Minibinder mutations against a phosphopantetheine-binding protein

The target was a phosphopantetheine-binding protein from Symbiobacterium.

Target sequence: MNLKYEALKVIREQVGDRGIGLTTTVAALTEKYETSIEQLVEALESEFGVELSEELVVDAETVGDLCALVARADE

Starting binder sequence: QTAQEAIESLVEANFRNKLRRLGLTEAEVSPGERARWLRKFRRVARRIVRRRLKRAGYSGPILLALAAESQ

In silico complex, binder last:
């Protein structure tokens, strides 16, 4: 099972853009769609029933990094 | 909607979603595993709901009540 891909779907739905990929930077995402990192994190936490460390979230550069954090937290 | 109702709604959704991801029916999860999953989901859901209430400007007594429920 690839939870990373499921997390990507949640991010795409949150911003309304299916073109978001794992290499999209978080900074570009939050600038283009006026979505805050806090809103993205809360969408992921509530969907998967996990807690994402704020310290690790701050260090995430790409959507793929965020998705990887979800996969590790679900373990 | 009360804080408790919000917590239980999240827990129910998280549980169903986990069953779907694993391809399991509810009957296929042992009572012990079910209890472990629900305990985790409730702990996380309480933290999420507390954070949401704090952001919405709710007072400390409501937040303290949610924290006390963790034990």
């Amino acid at each position: 099972m690839n939870l990373k891909y499921e997390a990507l779907k949640v991010i795409r739905e949150q911003v309304g853009d299916r073109g978001i990929g794992l290499t999209t930077t978080v900074a570009a995402l939050t600038e283009k769609y006026e979505t805050s990192i806090e809103q993205l994190v809360e969408a992921l936490e509530s969907e998967f029933g996990v807690e994402l460390s704020e310290e690790l979230v701050v260090d995430a550069e790409t959507v793929g990094d965020l998705c990887a954090l979800v996969a590790r937290a679900d373990e | 909607q009360t804080a408790q109702e919000a917590i239980e709604s999240l827990v129910e959704a998280n549980f169903r979603n986990k069953l779907r991801r694993l391809g399991l029916t509810e009957a296929e999860v042992s009572p012990g595993e079910r209890a472990r999953w629900l305990r985790k989901f409730r702990r996380v859901a309480r933290r999420i709901v507390r954070r949401r209430l704090k952001r919405a400007g709710y007072s400390g007594p409501i937040l303290l009540a949610l924290a006390a429920e963790s034990q």

Every structure, gain, loss and neutral result below was estimated by computation rather than measured.

Round 1. The starting binder received N14A and F41P. Asn14 in helix 1 had hydrogen-bonded to the backbone of target Ser46 and Glu47, and both it and Phe41 in helix 2 had rested against target Gly49. The predicted effect was strongly negative. No reliable binding arrangement emerged, possibly because proline, which lacks a backbone NH, disrupted helix 2.

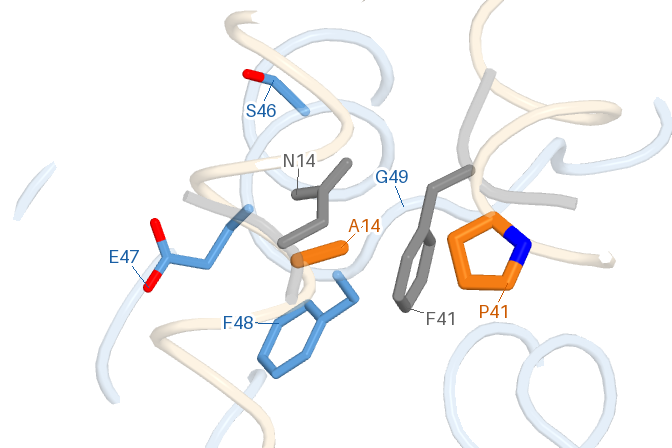
N14A and F41P beside target Ser46, Glu47 and Gly49, with old side chains gray, new ones orange and target residues blue. In every panel, a dashed line is a polar contact in that particular model; the text follows the consensus of the predictions, so the two can differ.

Round 2. R20E, V44K and R51H were combined. Binder Arg20 and Arg51 had formed salt bridges with target Glu6 and Glu45, respectively, while Val44 had lain against target Gly49 and Val50. Together they had a large negative predicted effect. The binder could not be placed with confidence, perhaps owing to lost charge pairing or a partly buried lysine.

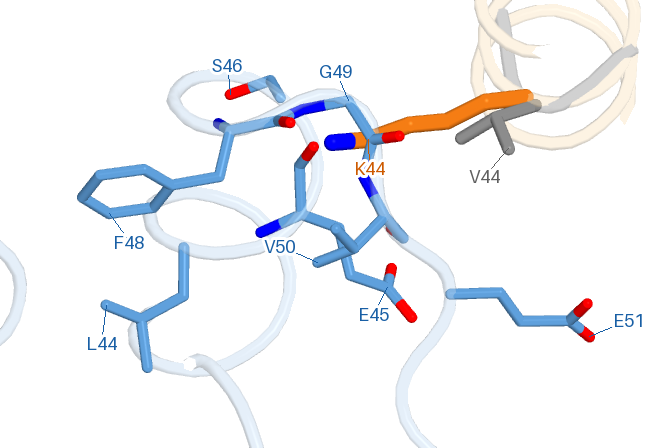
V44K overlaid on the parent pose, near target Gly49, Val50 and Glu51.

Round 3. N17R and K40F replaced two hydrogen-bond donors. Binder Asn17 had engaged the backbone and side chain of target Glu47, and Lys40 the backbone of target Ala73. The prediction was sharply negative, with no dependable pose. Phenylalanine's side chain cannot donate such a bond, and arginine may have been too long to substitute for asparagine.

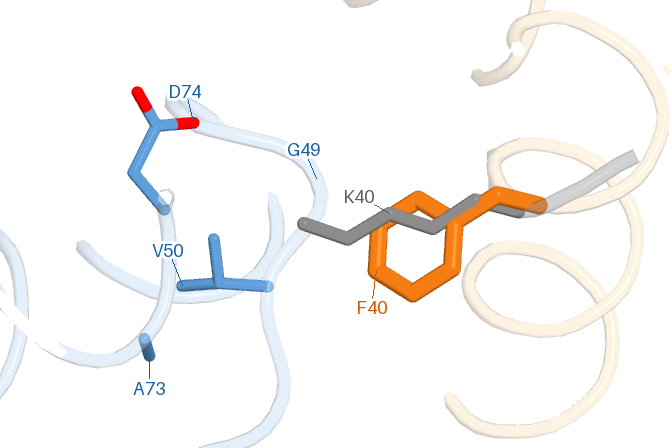
K40F overlaid on the parent pose, near target Val50, Ala73 and Asp74.

Round 4. The mutations were R20H, R21E and R47Q. These binder arginines had paired with target Glu6, Asp74 and Glu51, respectively, and Arg21 had also touched target Leu3. A strongly negative effect was predicted. No convincing complex formed, plausibly because the binder had shed positive charge facing an acidic surface.

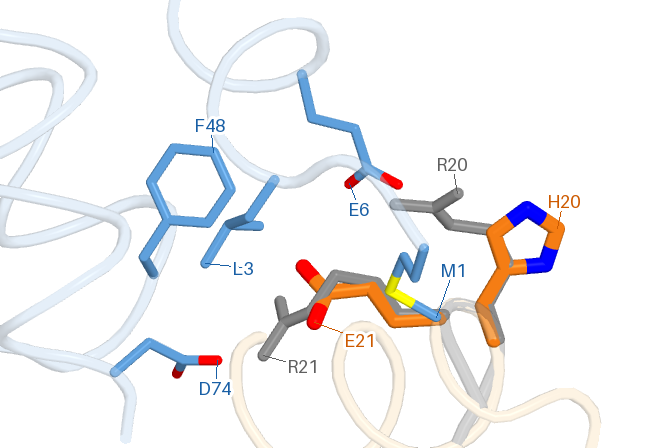
R21E and R20H overlaid on the parent pose, near target Leu3, Glu6 and Asp74.

Round 5. N14D and R21K altered helix 1, where Asn14 had bonded to the target backbone and Arg21 had contacted target Leu3, Glu6 and Asp74. The predicted effect was negative and large, leaving the pose uncertain. Aspartate cannot donate hydrogen bonds to backbone carbonyls, and lysine lacks arginine's broad guanidinium group, so either mutation could have been costly.

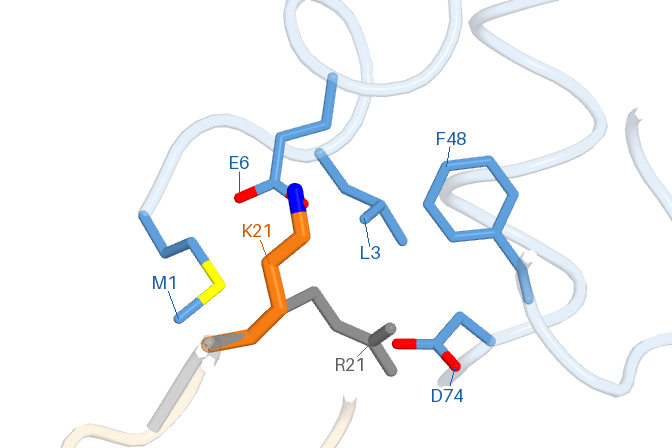
R21K overlaid on the parent pose, near target Leu3, Glu6 and Asp74.

Round 6. F15Y was paired with F41P. Binder Phe15 had made no stable target contact, whereas Phe41 had covered target Gly49. This pair was predicted to have a strongly negative effect. As in round 1, no trustworthy pose was found, casting suspicion on the shared proline.

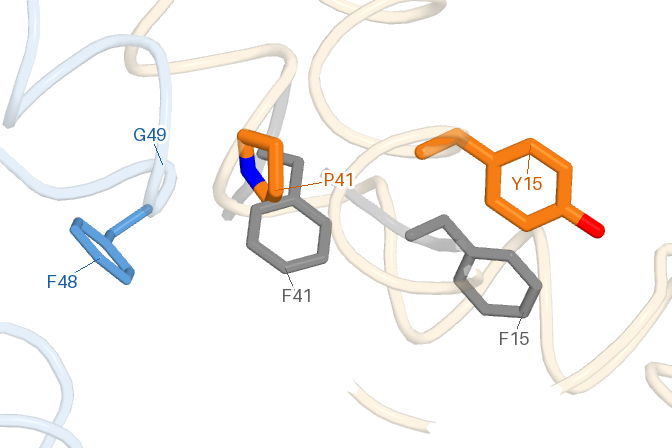
F41P and F15Y with target Phe48 and Gly49.

Round 7. E12R and L22Y changed two helix 1 residues that had lacked lasting target contacts. The predicted effect was positive, and this variant replaced the starting design as the parent sequence. Tyr22 hydrogen-bonded to target Asp74, while Arg12 found no steady partner. Elsewhere, binder Lys18 reached the backbone of target Asp74, Lys40 met target Val50 and Arg43 paired with target Glu51, although Leu10 left target Ser46. The new hydroxyl and the added positive charge may both have helped.

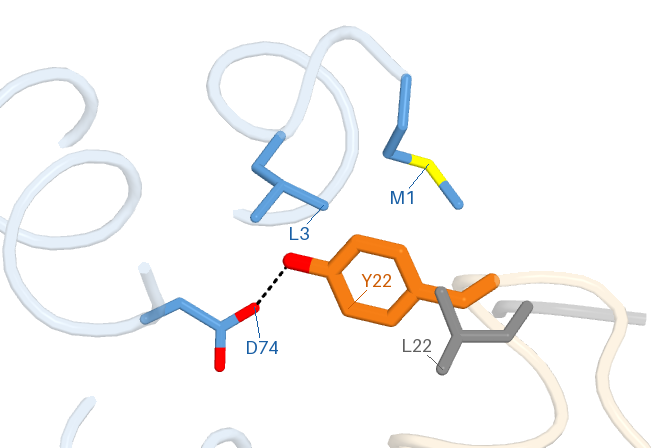
L22Y with target Met1, Leu3 and Asp74.

Round 8. S9E in helix 1 and A68K in helix 3 replaced residues with no regular target partner. The predicted effect was neutral, and the parent sequence was kept. Neither new side chain engaged the target, which probably explained the indifference.

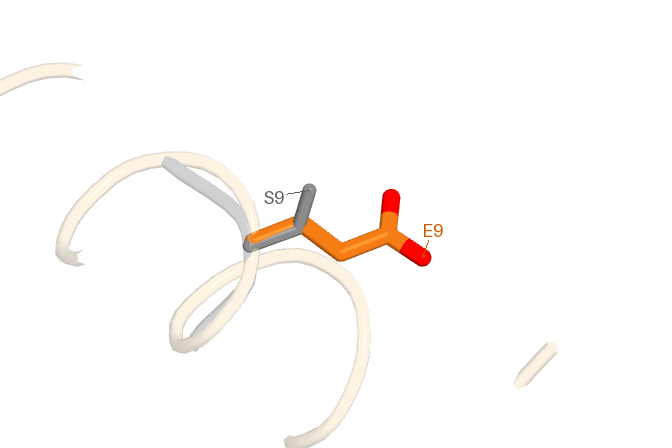
S9E, with no target residue close enough to draw.

Round 9. N14T, Y22W and R47Y came together. Binder Asn14 had contacted target Ser46 and Gly49, Tyr22 had bonded to target Asp74, and Arg47 had formed salt bridges with target Glu45 and Glu51. The prediction came out negative. Thr14 kept the backbone bond to target Ser46, but Trp22 leaned on target Met1 instead of bonding to Asp74, and Tyr47 touched target Glu51 without a salt bridge. Binder Lys18 and Arg21 also lost their bonds to target Asp74. These polar losses seemingly outweighed new contacts from Asn17 and Arg20 to target Glu47.

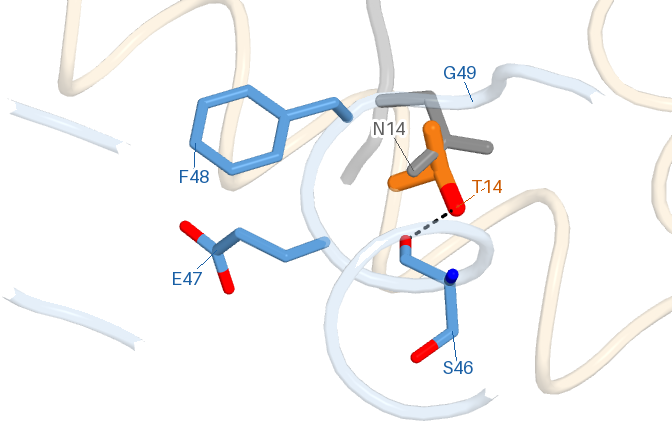
N14T with target Ser46, Glu47 and Gly49.

Round 10. I7V in helix 1 accompanied A68K and S70A in helix 3, all at positions without persistent target contact. Essentially no effect was predicted, so none was retained. The replacements likewise stayed out of the interface, suggesting that these sites tolerated modest changes.

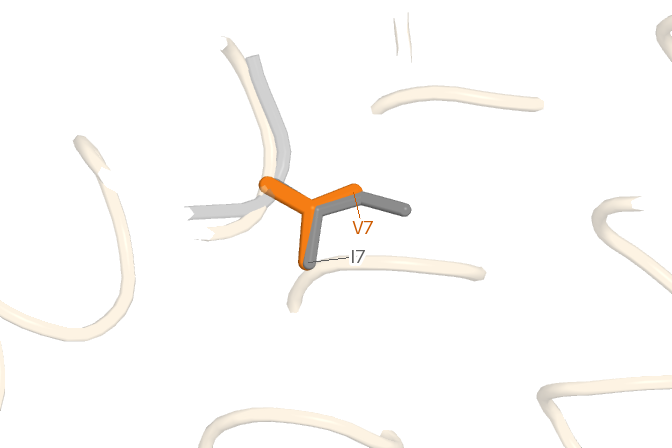
I7V, with no target residue within drawing range.

Round 11. V11T and N14A were made in helix 1. Val11 had no steady target partner, while Asn14 had bonded to the backbone of target Ser46 and rested on Gly49. A positive effect was predicted, and both mutations entered the parent sequence. Thr11 stayed off the interface, and Ala14 only grazed target Ser46, Glu47 and Gly49. Binder Asn17 gained packing and hydrogen bonds with target Glu47, while Lys18 and Lys40 lost their hold on the target. The smaller alanine may have let Asn17 settle closer, though its contribution was not separated from that of Thr11.

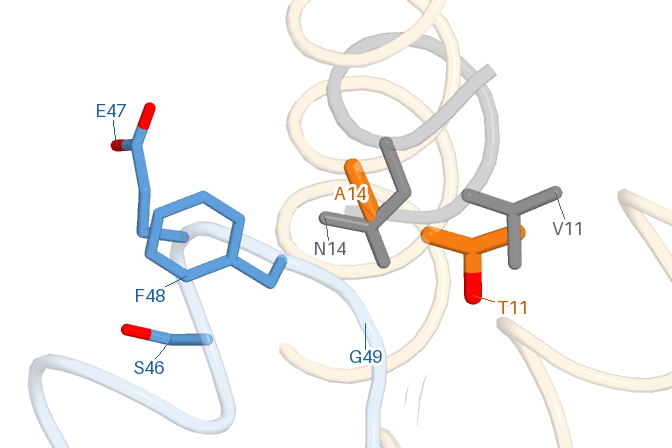
N14A and V11T with target Ser46, Glu47 and Gly49.

Round 12. S9E and F15Y replaced helix 1 residues that had not consistently touched the target. The predicted effect was negligible, and the parent sequence stood. Neither gained a stable contact. With F15Y tolerated here and N14A in round 11, albeit in altered backgrounds, proline became the likeliest cause of the losses in rounds 1 and 6.

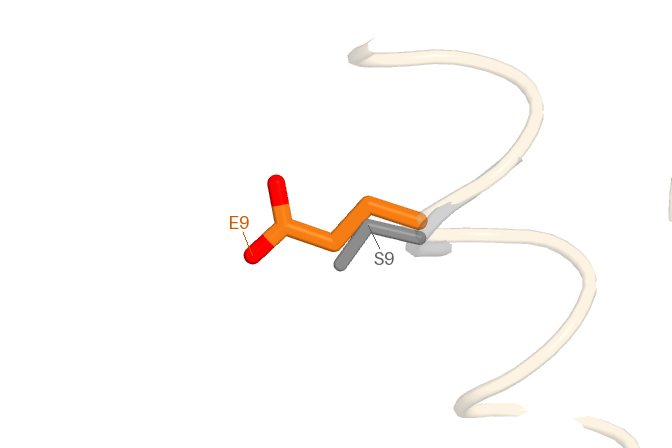
S9E, with no target residue near enough to show.

Round 13. N17H was combined with I48N. Binder Asn17 had bonded to target Glu47, and Ile48 in helix 2 had nestled against target Glu42, Glu45 and Ser46. The outcome was a strongly negative predicted effect, without a reliable pose. Histidine may have spoiled the hydrogen-bond geometry, or polar asparagine may have been a poor substitute for isoleucine's nonpolar bulk.

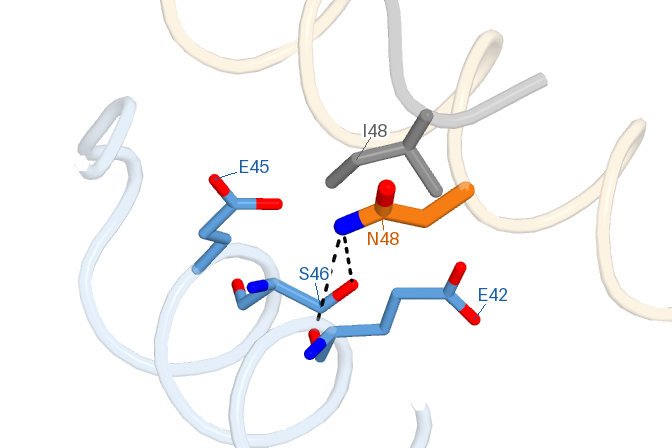
I48N with target Glu42, Glu45 and Ser46.

Round 14. The binder received R20L and K40Y. Arg20 had formed a salt bridge with target Glu47, while Lys40 had only brushed target Gly49, Val50, Ala73 and Asp74. The predicted effect was heavily negative. Leu20 made no stable contact, and Tyr40 merely skimmed the target. Losing the salt bridge and positive charge without compensating packing was a likely cause.

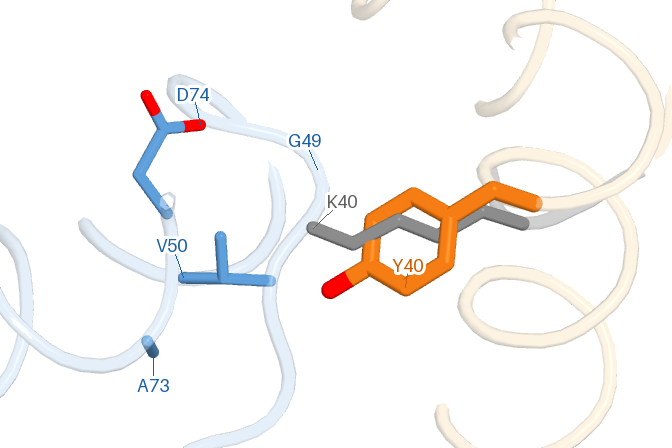
K40Y with target Gly49, Val50, Ala73 and Asp74.

Round 15. R20S and R47Q replaced binder arginines that had paired with target Glu47 and Glu51, respectively. A large negative effect was predicted. The binder adopted a different pose, with Ser20 disengaged and Gln47 hydrogen-bonded to the backbone of target Ile37 and Glu38. The shift suggested that one or both salt bridges had helped orient it.

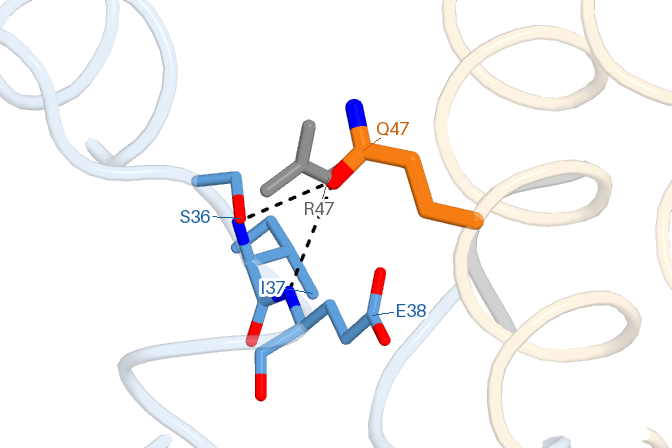
R47Q with the old binder overlaid on the new pose, near target Ser36, Ile37 and Glu38.

Round 16. I7V in helix 1 joined R46Y and R50Y in helix 2. None of the old residues had held a steady target contact. The predicted effect was positive, and all three mutations passed into the parent sequence. The new residues made no steady contacts either, so the contacts did not explain the gain. I7V had been part of a neutral combination in round 10, which hinted at the tyrosines without isolating them.

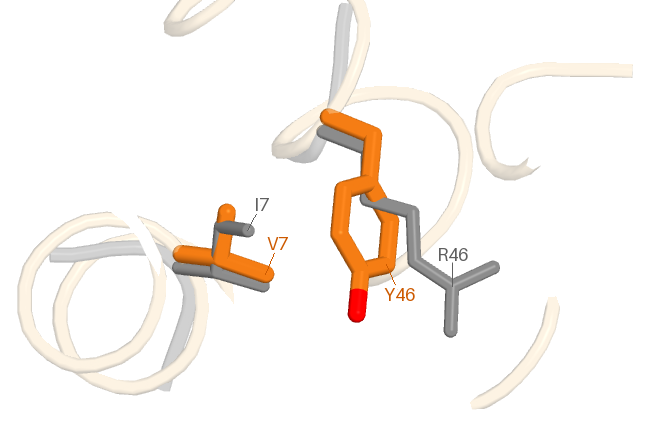
I7V and R46Y, with no target residue close enough to draw.

The best design carried I7V, V11T, E12R, N14A, L22Y, R46Y and R50Y. Their combined predicted effect relative to the start was strongly positive, and the interface was modelled with confidence.

Final binder sequence: QTAQEAVESLTRAAFRNKLRRYGLTEAEVSPGERARWLRKFRRVAYRIVYRRLKRAGYSGPILLALAAESQ

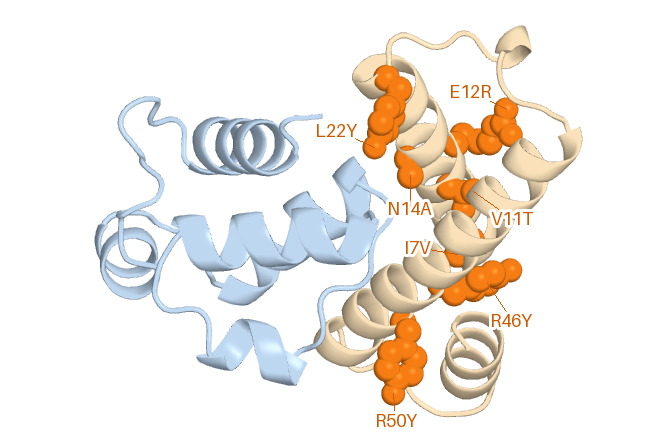
The whole final complex, with the target pale blue, the binder pale orange and side chains that differ from the start as orange spheres.

The predictions favored a binder that surrounded a small nonpolar patch with positive charge. On helix 2, the patch comprised Phe41 against target Gly49, Val44 against target Gly49 and Val50, and Ile48 against target Glu42, Glu45 and Ser46. Binder Arg47, Arg51, Arg52 and Arg55 supplied salt bridges across target Glu42, Glu45 and Glu51, while Lys40 bonded to the backbone of target Ala73. On helix 1, the favored arrangement placed a short amide, Asn17, and a positive side chain, Arg20, at target Glu47. Binder Arg21 met target Glu47 and Phe48, and Tyr22 offered a ring to target Met1 and a hydroxyl to target Asp74. Alanine suited binder position 14, at least alongside Thr11. Although mutations were always tested in groups, the predictions argued against proline in helix 2, charged or polar residues in the nonpolar patch, bulkier replacements for Asn17, and removal of the positive charges facing the target's acidic side chains.